A phenylalanine directly after three consecutive arginines marks the site considered here on ribosomal protein S14 from Burkholderia, a component of the small ribosomal subunit. An 88-residue helical minibinder was altered step by step against this site, each design being made from the running best. Every structure and binding outcome described here was computed, not measured.

The target sequence, possibly a single domain of the protein: MKSSKSMPALDSDDVHVEILERSDTLLVVRWVEPGRCHYGEQRWRRRFAQRTGTCALSRQVIQRGEEVFRPAERPAPANASAMISAAQVLGLQVGK

The starting binder: SSEEDREYMEDLQSGFKAHMYIVFKENGSLTRELFRKGFKSDIKEEMKYASPGEKRLIKIFAAYVRKNLDAIIAEMNEEFAARLAAQQ

In silico complex, binder last:
């Protein structure tokens, strides 16, 4: 695997995702993608998924139309396409 | 800047709509009172971290919502009822 000293085609290190704050409409996310990007307190807003993708937190499939959180920064951050399932990040409390 | 502005406006709308869907699911419908409460809360939160250019866009969005309040509420109630039915 290529080392982190050069970042030309990097997927060499784990993405570390931490939820610092959560509510029905907003997440504050720490996103560390070594050699690519680092966001200490990134705002994510609730959205309807526009296409199929993968939850960055659970790694489960997200279907188009599902409620998700996505980065809400401008200009578009490096992880602009990332999604976190709203049901999974919020639903862990009660089993609903 | 017009493309970036459009994208920001679409993102504001998407976020607000997603919030209103939560309120709809919790209450069975969007009343005028519930809609206005969520709207005020969302505008306040967006203004908190907005750049000067973004504040201008938020004000434009807010003016649009206020001008079309009852029409937007009606459209959302109809759409959300259909969406919830499709998920069950």
């Amino acid at each position: 695997m290529k080392s982190s000293k050069s970042m030309p085609a990097l997927d060499s290190d784990d993405v570390h995702v931490e939820i610092l704050e959560r509510s029905d409409t907003l997440l504050v996310v720490r996103w560390v993608e070594p050699g690519r990007c680092h966001y200490g307190e990134q705002r994510w807003r609730r959205r309807f998924a526009q296409r199929t993708g993968t939850c960055a937190l659970s790694r489960q499939v997200i279907q188009r139309g599902e409620e998700v959180f996505r980065p809400a920064e401008r200009p578009a951050p490096a992880n602009a396409s990332a999604m976190i399932s709203a049901a999974q990040v919020l639903g862990l409390q009660v089993g609903k | 800047s017009s493309e970036e502005d459009r994208e920001y406006m679409e993102d504001l709308q998407s976020g607000f709509k997603a919030h209103m869907y939560i309120v709809f699911k919790e209450n069975g419908s969007l009343t005028r009172e519930l809609f206005r409460k969520g709207f005020k809360s969302d505008i306040k939160e967006e203004m908190k971290y907005a750049s000067p250019g973004e504040k201008r866009l938020i004000k434009i969005f807010a003016a649009y919502v206020r001008k079309n309040l009852d029409a937007i509420i009606a459209e959302m109630n109809e759409e959300f009822a259909a969406r919830l039915a499709a998920q069950q």

In the starting model, that phenylalanine, target F48, lay against binder Y21 and R83. The binder's first helix ran past target R46 and R47, its second met target R43 and R45, and its third reached target R74 as well as F48.

The first design combined G15W in helix 1 with R83Q in helix 3. Binder G15 had only grazed target R45, R46 and R47, while R83 had rested on target F48 and hydrogen-bonded to the backbone of target G65. Swapped into the running best, these changes severely impaired predicted binding. No reliable pose emerged. Tryptophan may have crowded the arginines, though losing the R83 contacts could also have mattered.

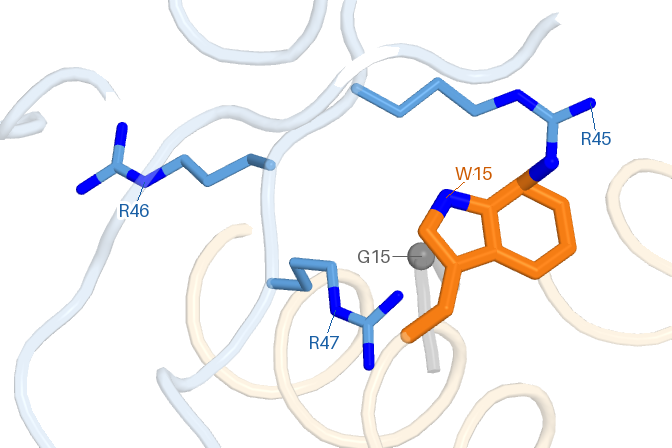
G15W beside target R45, R46 and R47, with the old side chain gray, the new one orange and target residues blue. The close-ups each come from a single predicted structure, whose polar contacts are dashed; a bond that most other predictions lack is treated as absent in the text.

Next came D11L and Y21I, both in helix 1. D11 had held target R47 through a salt bridge and a backbone hydrogen bond, and Y21 had lain against target F48 and E67. This set was predicted to underperform the running best by far, and the binder could not be placed with confidence. Leucine cannot pair with arginine and isoleucine lacks an aromatic face, so either loss might have been responsible.

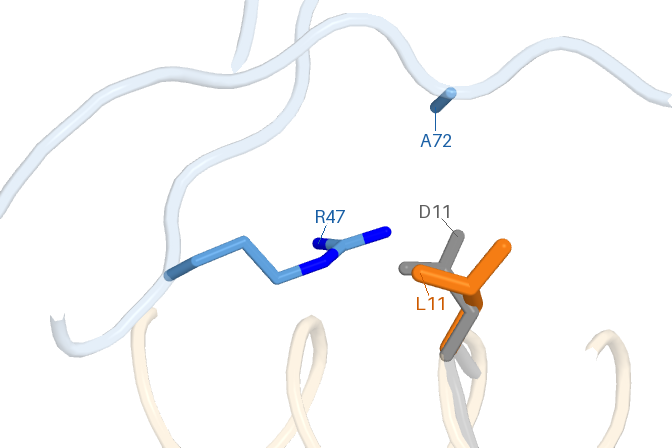
D11L laid onto the earlier pose, with target R47 and A72.

Y21M and R83K replaced both binder residues that leaned on target F48. So changed, the binder was expected to bind less strongly. Its position became uncertain. Although methionine is hydrophobic and lysine positive, neither has the flat group that probably suited the phenylalanine ring.

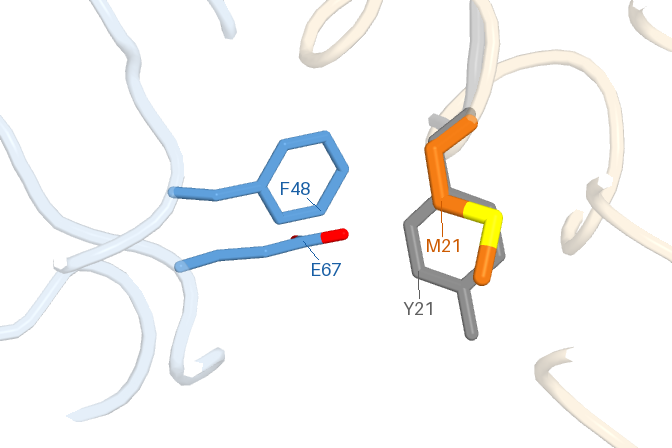
Y21M with target F48 and E67.

G15L, at the glycine facing the arginines, was paired with E46Q in helix 2, where the glutamate had lain along target R45 in a salt bridge. Predicted engagement of the target waned sharply, leaving no dependable pose. Added bulk and lost charge were both plausible causes, and this design could not separate them.

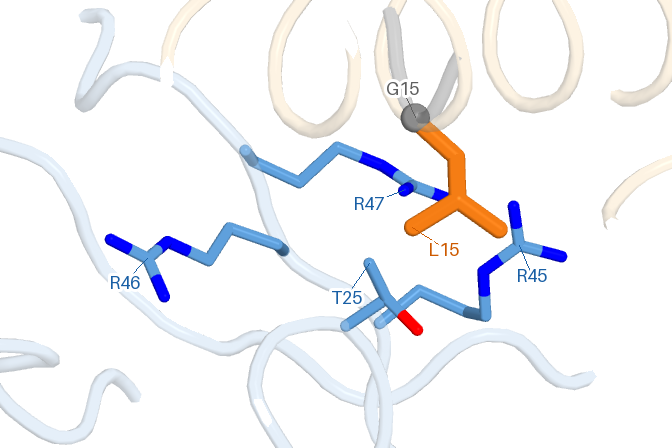
G15L laid onto the earlier pose, with target T25, R45, R46 and R47.

D5E lengthened a helix 1 acid that had paired with target R74, and Y21R replaced the ring beside target F48 and E67. Together the changes greatly weakened modelled binding, and no clear arrangement was found. Another positive charge may have been unwelcome on so arginine-rich a surface, even with target E67 nearby.

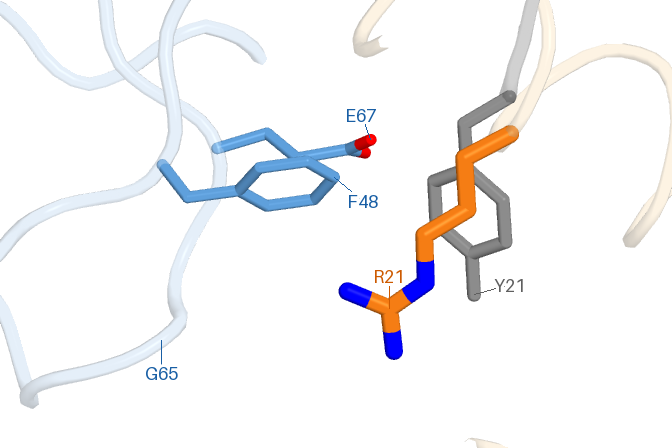
Y21R with target F48, G65 and E67.

I22V trimmed a helix 1 residue that had touched target D24 and R46, while D70E altered a helix 3 position with no lasting target contact. The pair was predicted to outperform the running best and was carried forward. V22 kept the same partners, and E70 stayed off the interface. Binder A18 gained contact with target F48, while binder D5 lost its salt bridge to target R74. The smaller valine perhaps let the helix settle closer, but neither change was tested alone.

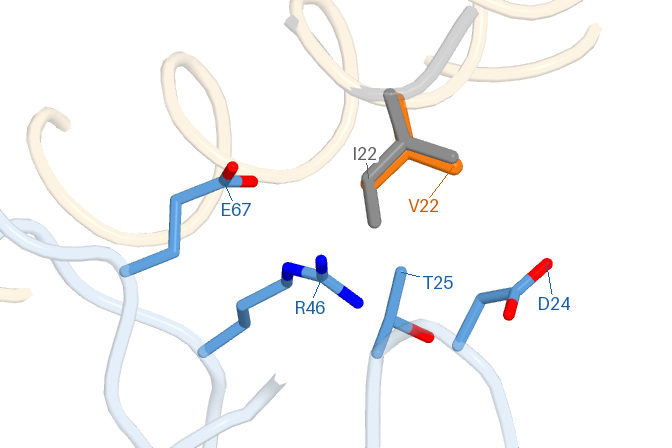
I22V with target D24, T25, R46 and E67.

The following design carried S14K and Y21F. S14, in helix 1, had brushed target R46, R47 and F48, and Y21 had adjoined target F48 and E67. With these changes the binder was expected to bind far less strongly. There was no trustworthy pose to inspect. The arginines may have repelled the lysine, or the tyrosine hydroxyl may have been needed near target E67.

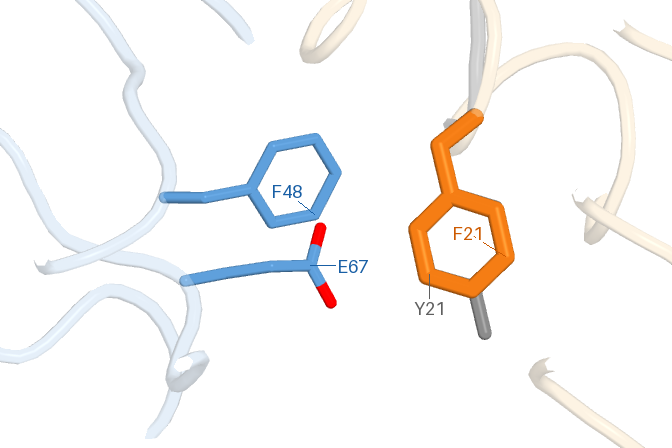
Y21F laid onto the earlier pose, with target F48 and E67.

S14K was then combined with V22A, shortening the valine that met target D24 and R46. Computed engagement fell steeply, again without a settled pose. The lysine shared by both designs was a natural suspect, though alanine might also have been too small to fill position 22.

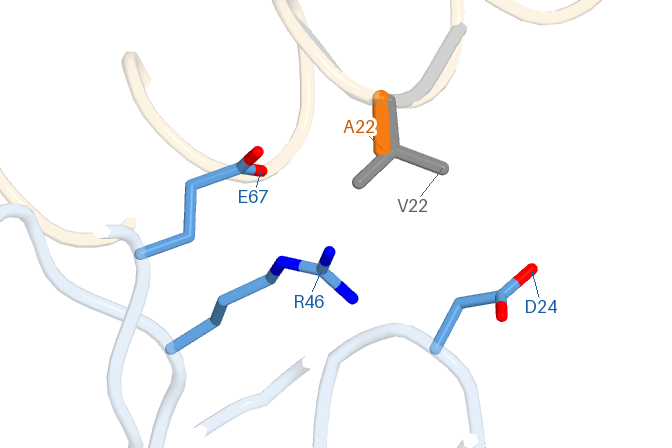
V22A laid onto the earlier pose, with target D24, R46 and E67.

H19Y enlarged a helix 1 residue that had rested on target T25, and E46Q neutralized the acid paired with target R45. Introduced into the running best, the changes boosted predicted binding, and both were kept. Y19 reached target D24 as well as T25, and Q46 lay against target R45 and hydrogen-bonded to it. Binder D42 gained a salt bridge to that arginine, and binder Y49 met target L26. The larger ring probably covered the target loop better. In hindsight, G15L looked the likelier cause of the earlier setback involving E46Q.

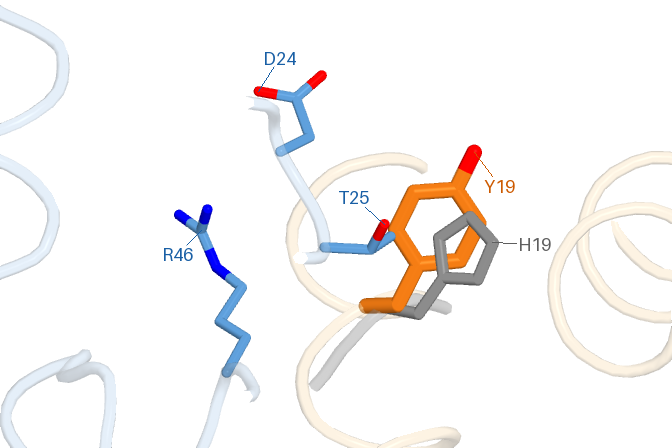
H19Y with target D24, T25 and R46.

Q46E alone restored the acid where glutamine had been hydrogen-bonding to target R45. Set against the running best, this design was predicted to underperform. E46 paired with target R47 instead, and the contacts of binder D42 with target R45 and binder Y49 with target L26 disappeared. This isolated a benefit of glutamine in this background, possibly because the acid drew helix 2 toward a different arginine.

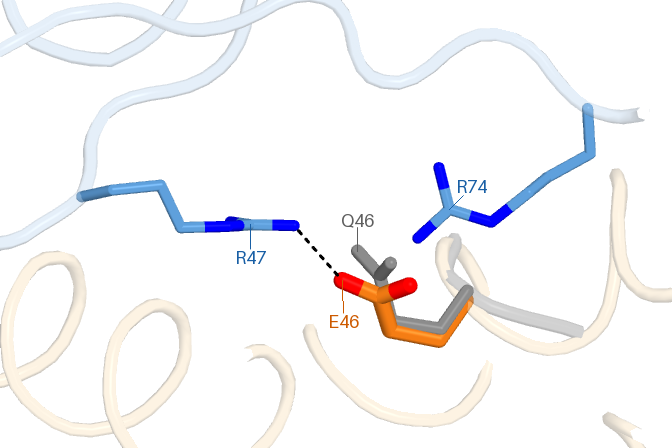
Q46E with target R47 and R74, the old binder laid onto the new pose.

D11E and A18S both lay in helix 1. D11 had formed a salt bridge with target R47 and a backbone hydrogen bond with target R45, while A18 had nestled against target R46, R47 and F48. The resulting binder was expected to bind much more weakly and could not be positioned reliably. A longer acid may have fitted poorly, or a hydroxyl may have been costly to bury.

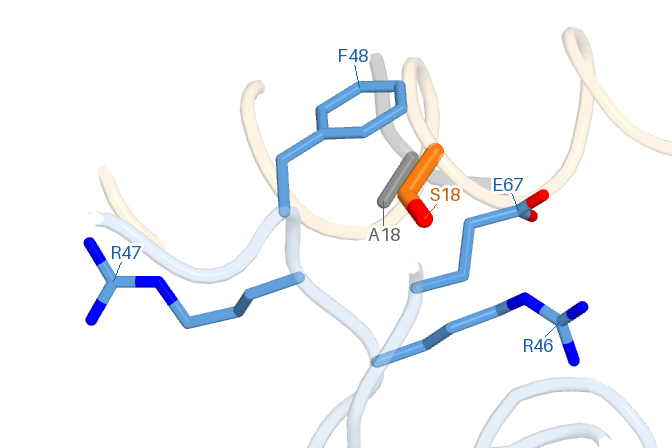
A18S with target R46, R47, F48 and E67.

G15R replaced the glycine skimming the target's arginines, and D42F replaced the helix 2 acid bridged to target R45. Modelled engagement waned. R15 pressed against target R45, bringing like charges together, and F42 found no steady partner. Binder E45 took up a salt bridge with target R45, but binder Q46 lost that arginine and binder Y19 lost target D24. Crowding, repulsion and the missing acid could all have contributed.

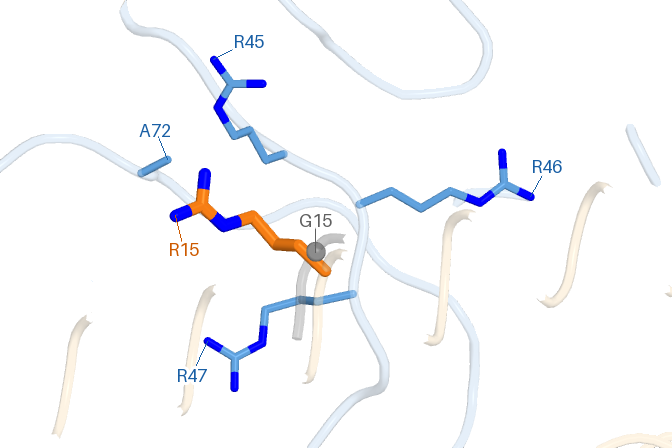
G15R with target R45, R46, R47 and A72.

A18S, at the alanine against target R46, R47 and F48, was next joined by F80Q in helix 3, where the ring had lightly touched target F48. These changes heavily impaired computed binding. S18 kept the alanine's neighbours, while Q80 made no lasting contact. Binder Y21 lost target E67, and binder V22 and K25 drew away from target R46. New contacts from binder D5, E45 and Y49 to target R74, S23 and E21, respectively, evidently did not compensate. Both designs containing S18 fared badly, suggesting a preference for alanine without isolating it.

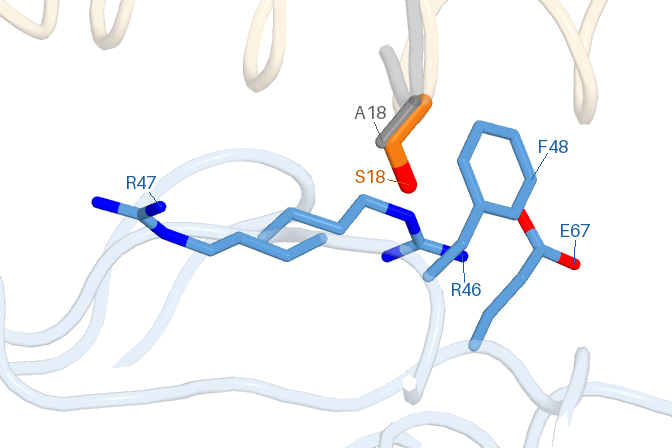
A18S with target R46, R47, F48 and E67 around it.

D11S removed the acid that held target R45 and R47, and Y21E put an acid in place of the ring against target F48 and E67. The set was predicted to fall far short of the running best, and it yielded no convincing pose. Serine gave up a charge pair, and the new glutamate may have been repelled by target E67.

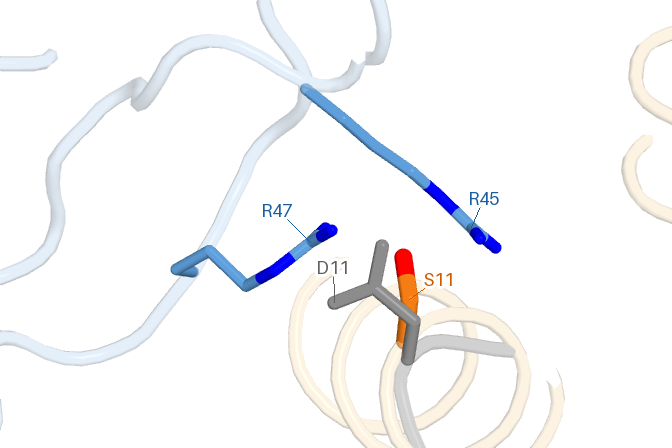
D11S laid onto the earlier pose, with target R45 and R47.

L12S and F16I changed helix 1 near target R45, with which L12 had made a backbone hydrogen bond and F16 only glancing contact. Altered this way, the binder was expected to bind less strongly. Neither new residue touched the target consistently. Since a backbone bond requires no particular side chain, the larger hydrophobic residues may have helped by holding the helix in position.

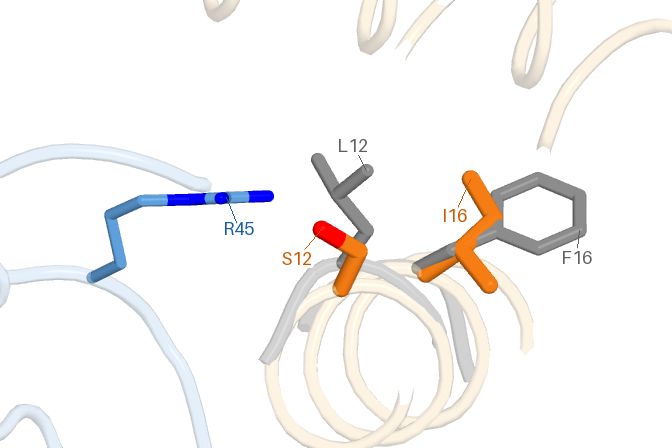
L12S and F16I with target R45.

F39L changed a helix 2 residue that had no sustained contact with the target. Predicted engagement intensified, and this design became the running best. L39 also stayed clear of the target, but binder K25 no longer sat close to the like-charged target R46. Repacking within the binder might have eased that repulsion, though direct contacts did not explain the gain.

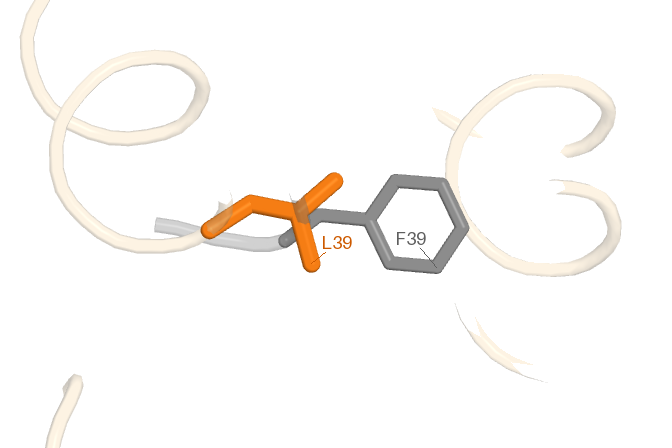
F39L, with no target residue near enough to be drawn.

G15K alone replaced the glycine that grazed target R45 and R46. Placed in the running best, the change drastically impaired predicted binding, and no credible pose remained. Here position 15 was solely responsible. Tryptophan, leucine and arginine had also accompanied losses there, so lack of room seemed the common explanation.

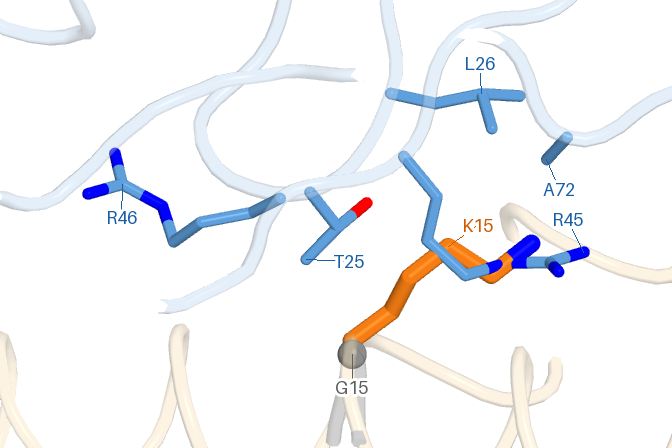
G15K laid onto the earlier pose, with target T25, L26, R45, R46 and A72.

The best design overall carried H19Y, I22V, F39L, E46Q and D70E. It was predicted to bind far better than the starting binder, with a confidently modelled interface.

Its sequence: SSEEDREYMEDLQSGFKAYMYVVFKENGSLTRELFRKGLKSDIKEQMKYASPGEKRLIKIFAAYVRKNLEAIIAEMNEEFAARLAAQQ

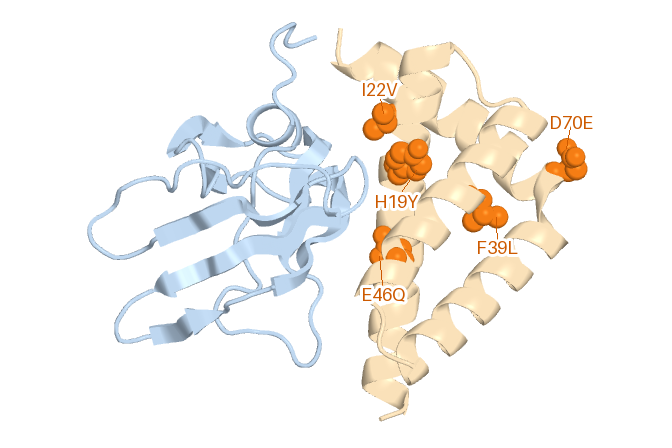
The whole final complex, with the target pale blue, the binder pale orange and side chains that differ from the start as orange spheres.

The predictions favored a binder whose first helix lay close along the target strand from R45 to F48, with glycine at binder position 15 and alanine at 18. Around target F48 they favored flat side chains: binder Y21, which also met target E67, and binder R83, which hydrogen-bonded to the backbone of target G65. Tyrosine at 19 covered target D24 and T25, and valine at 22 fitted against target R46. Apart from the glycine, these preferences were inferred from paired changes.

In helix 2, single changes supported neutral glutamine at 46, hydrogen-bonded to target R45, and leucine at 39, away from the target. Binder D42 ended up against target T25, and binder Y49 against target L26, V28 and R43. Salt bridges from binder E7, K25 and E54 to target R74, E67 and R43, respectively, completed the interface.

The predictions disfavored bulk at position 15 and, less certainly, lysine at 14, serine at 18, replacement of D11, Y21 or R83, and shrinking L12 and F16 together. New positive charges near the target's arginines accompanied weaker predicted binding, yet an acid was not automatically their best partner: at binder position 46, the models preferred a neutral amide.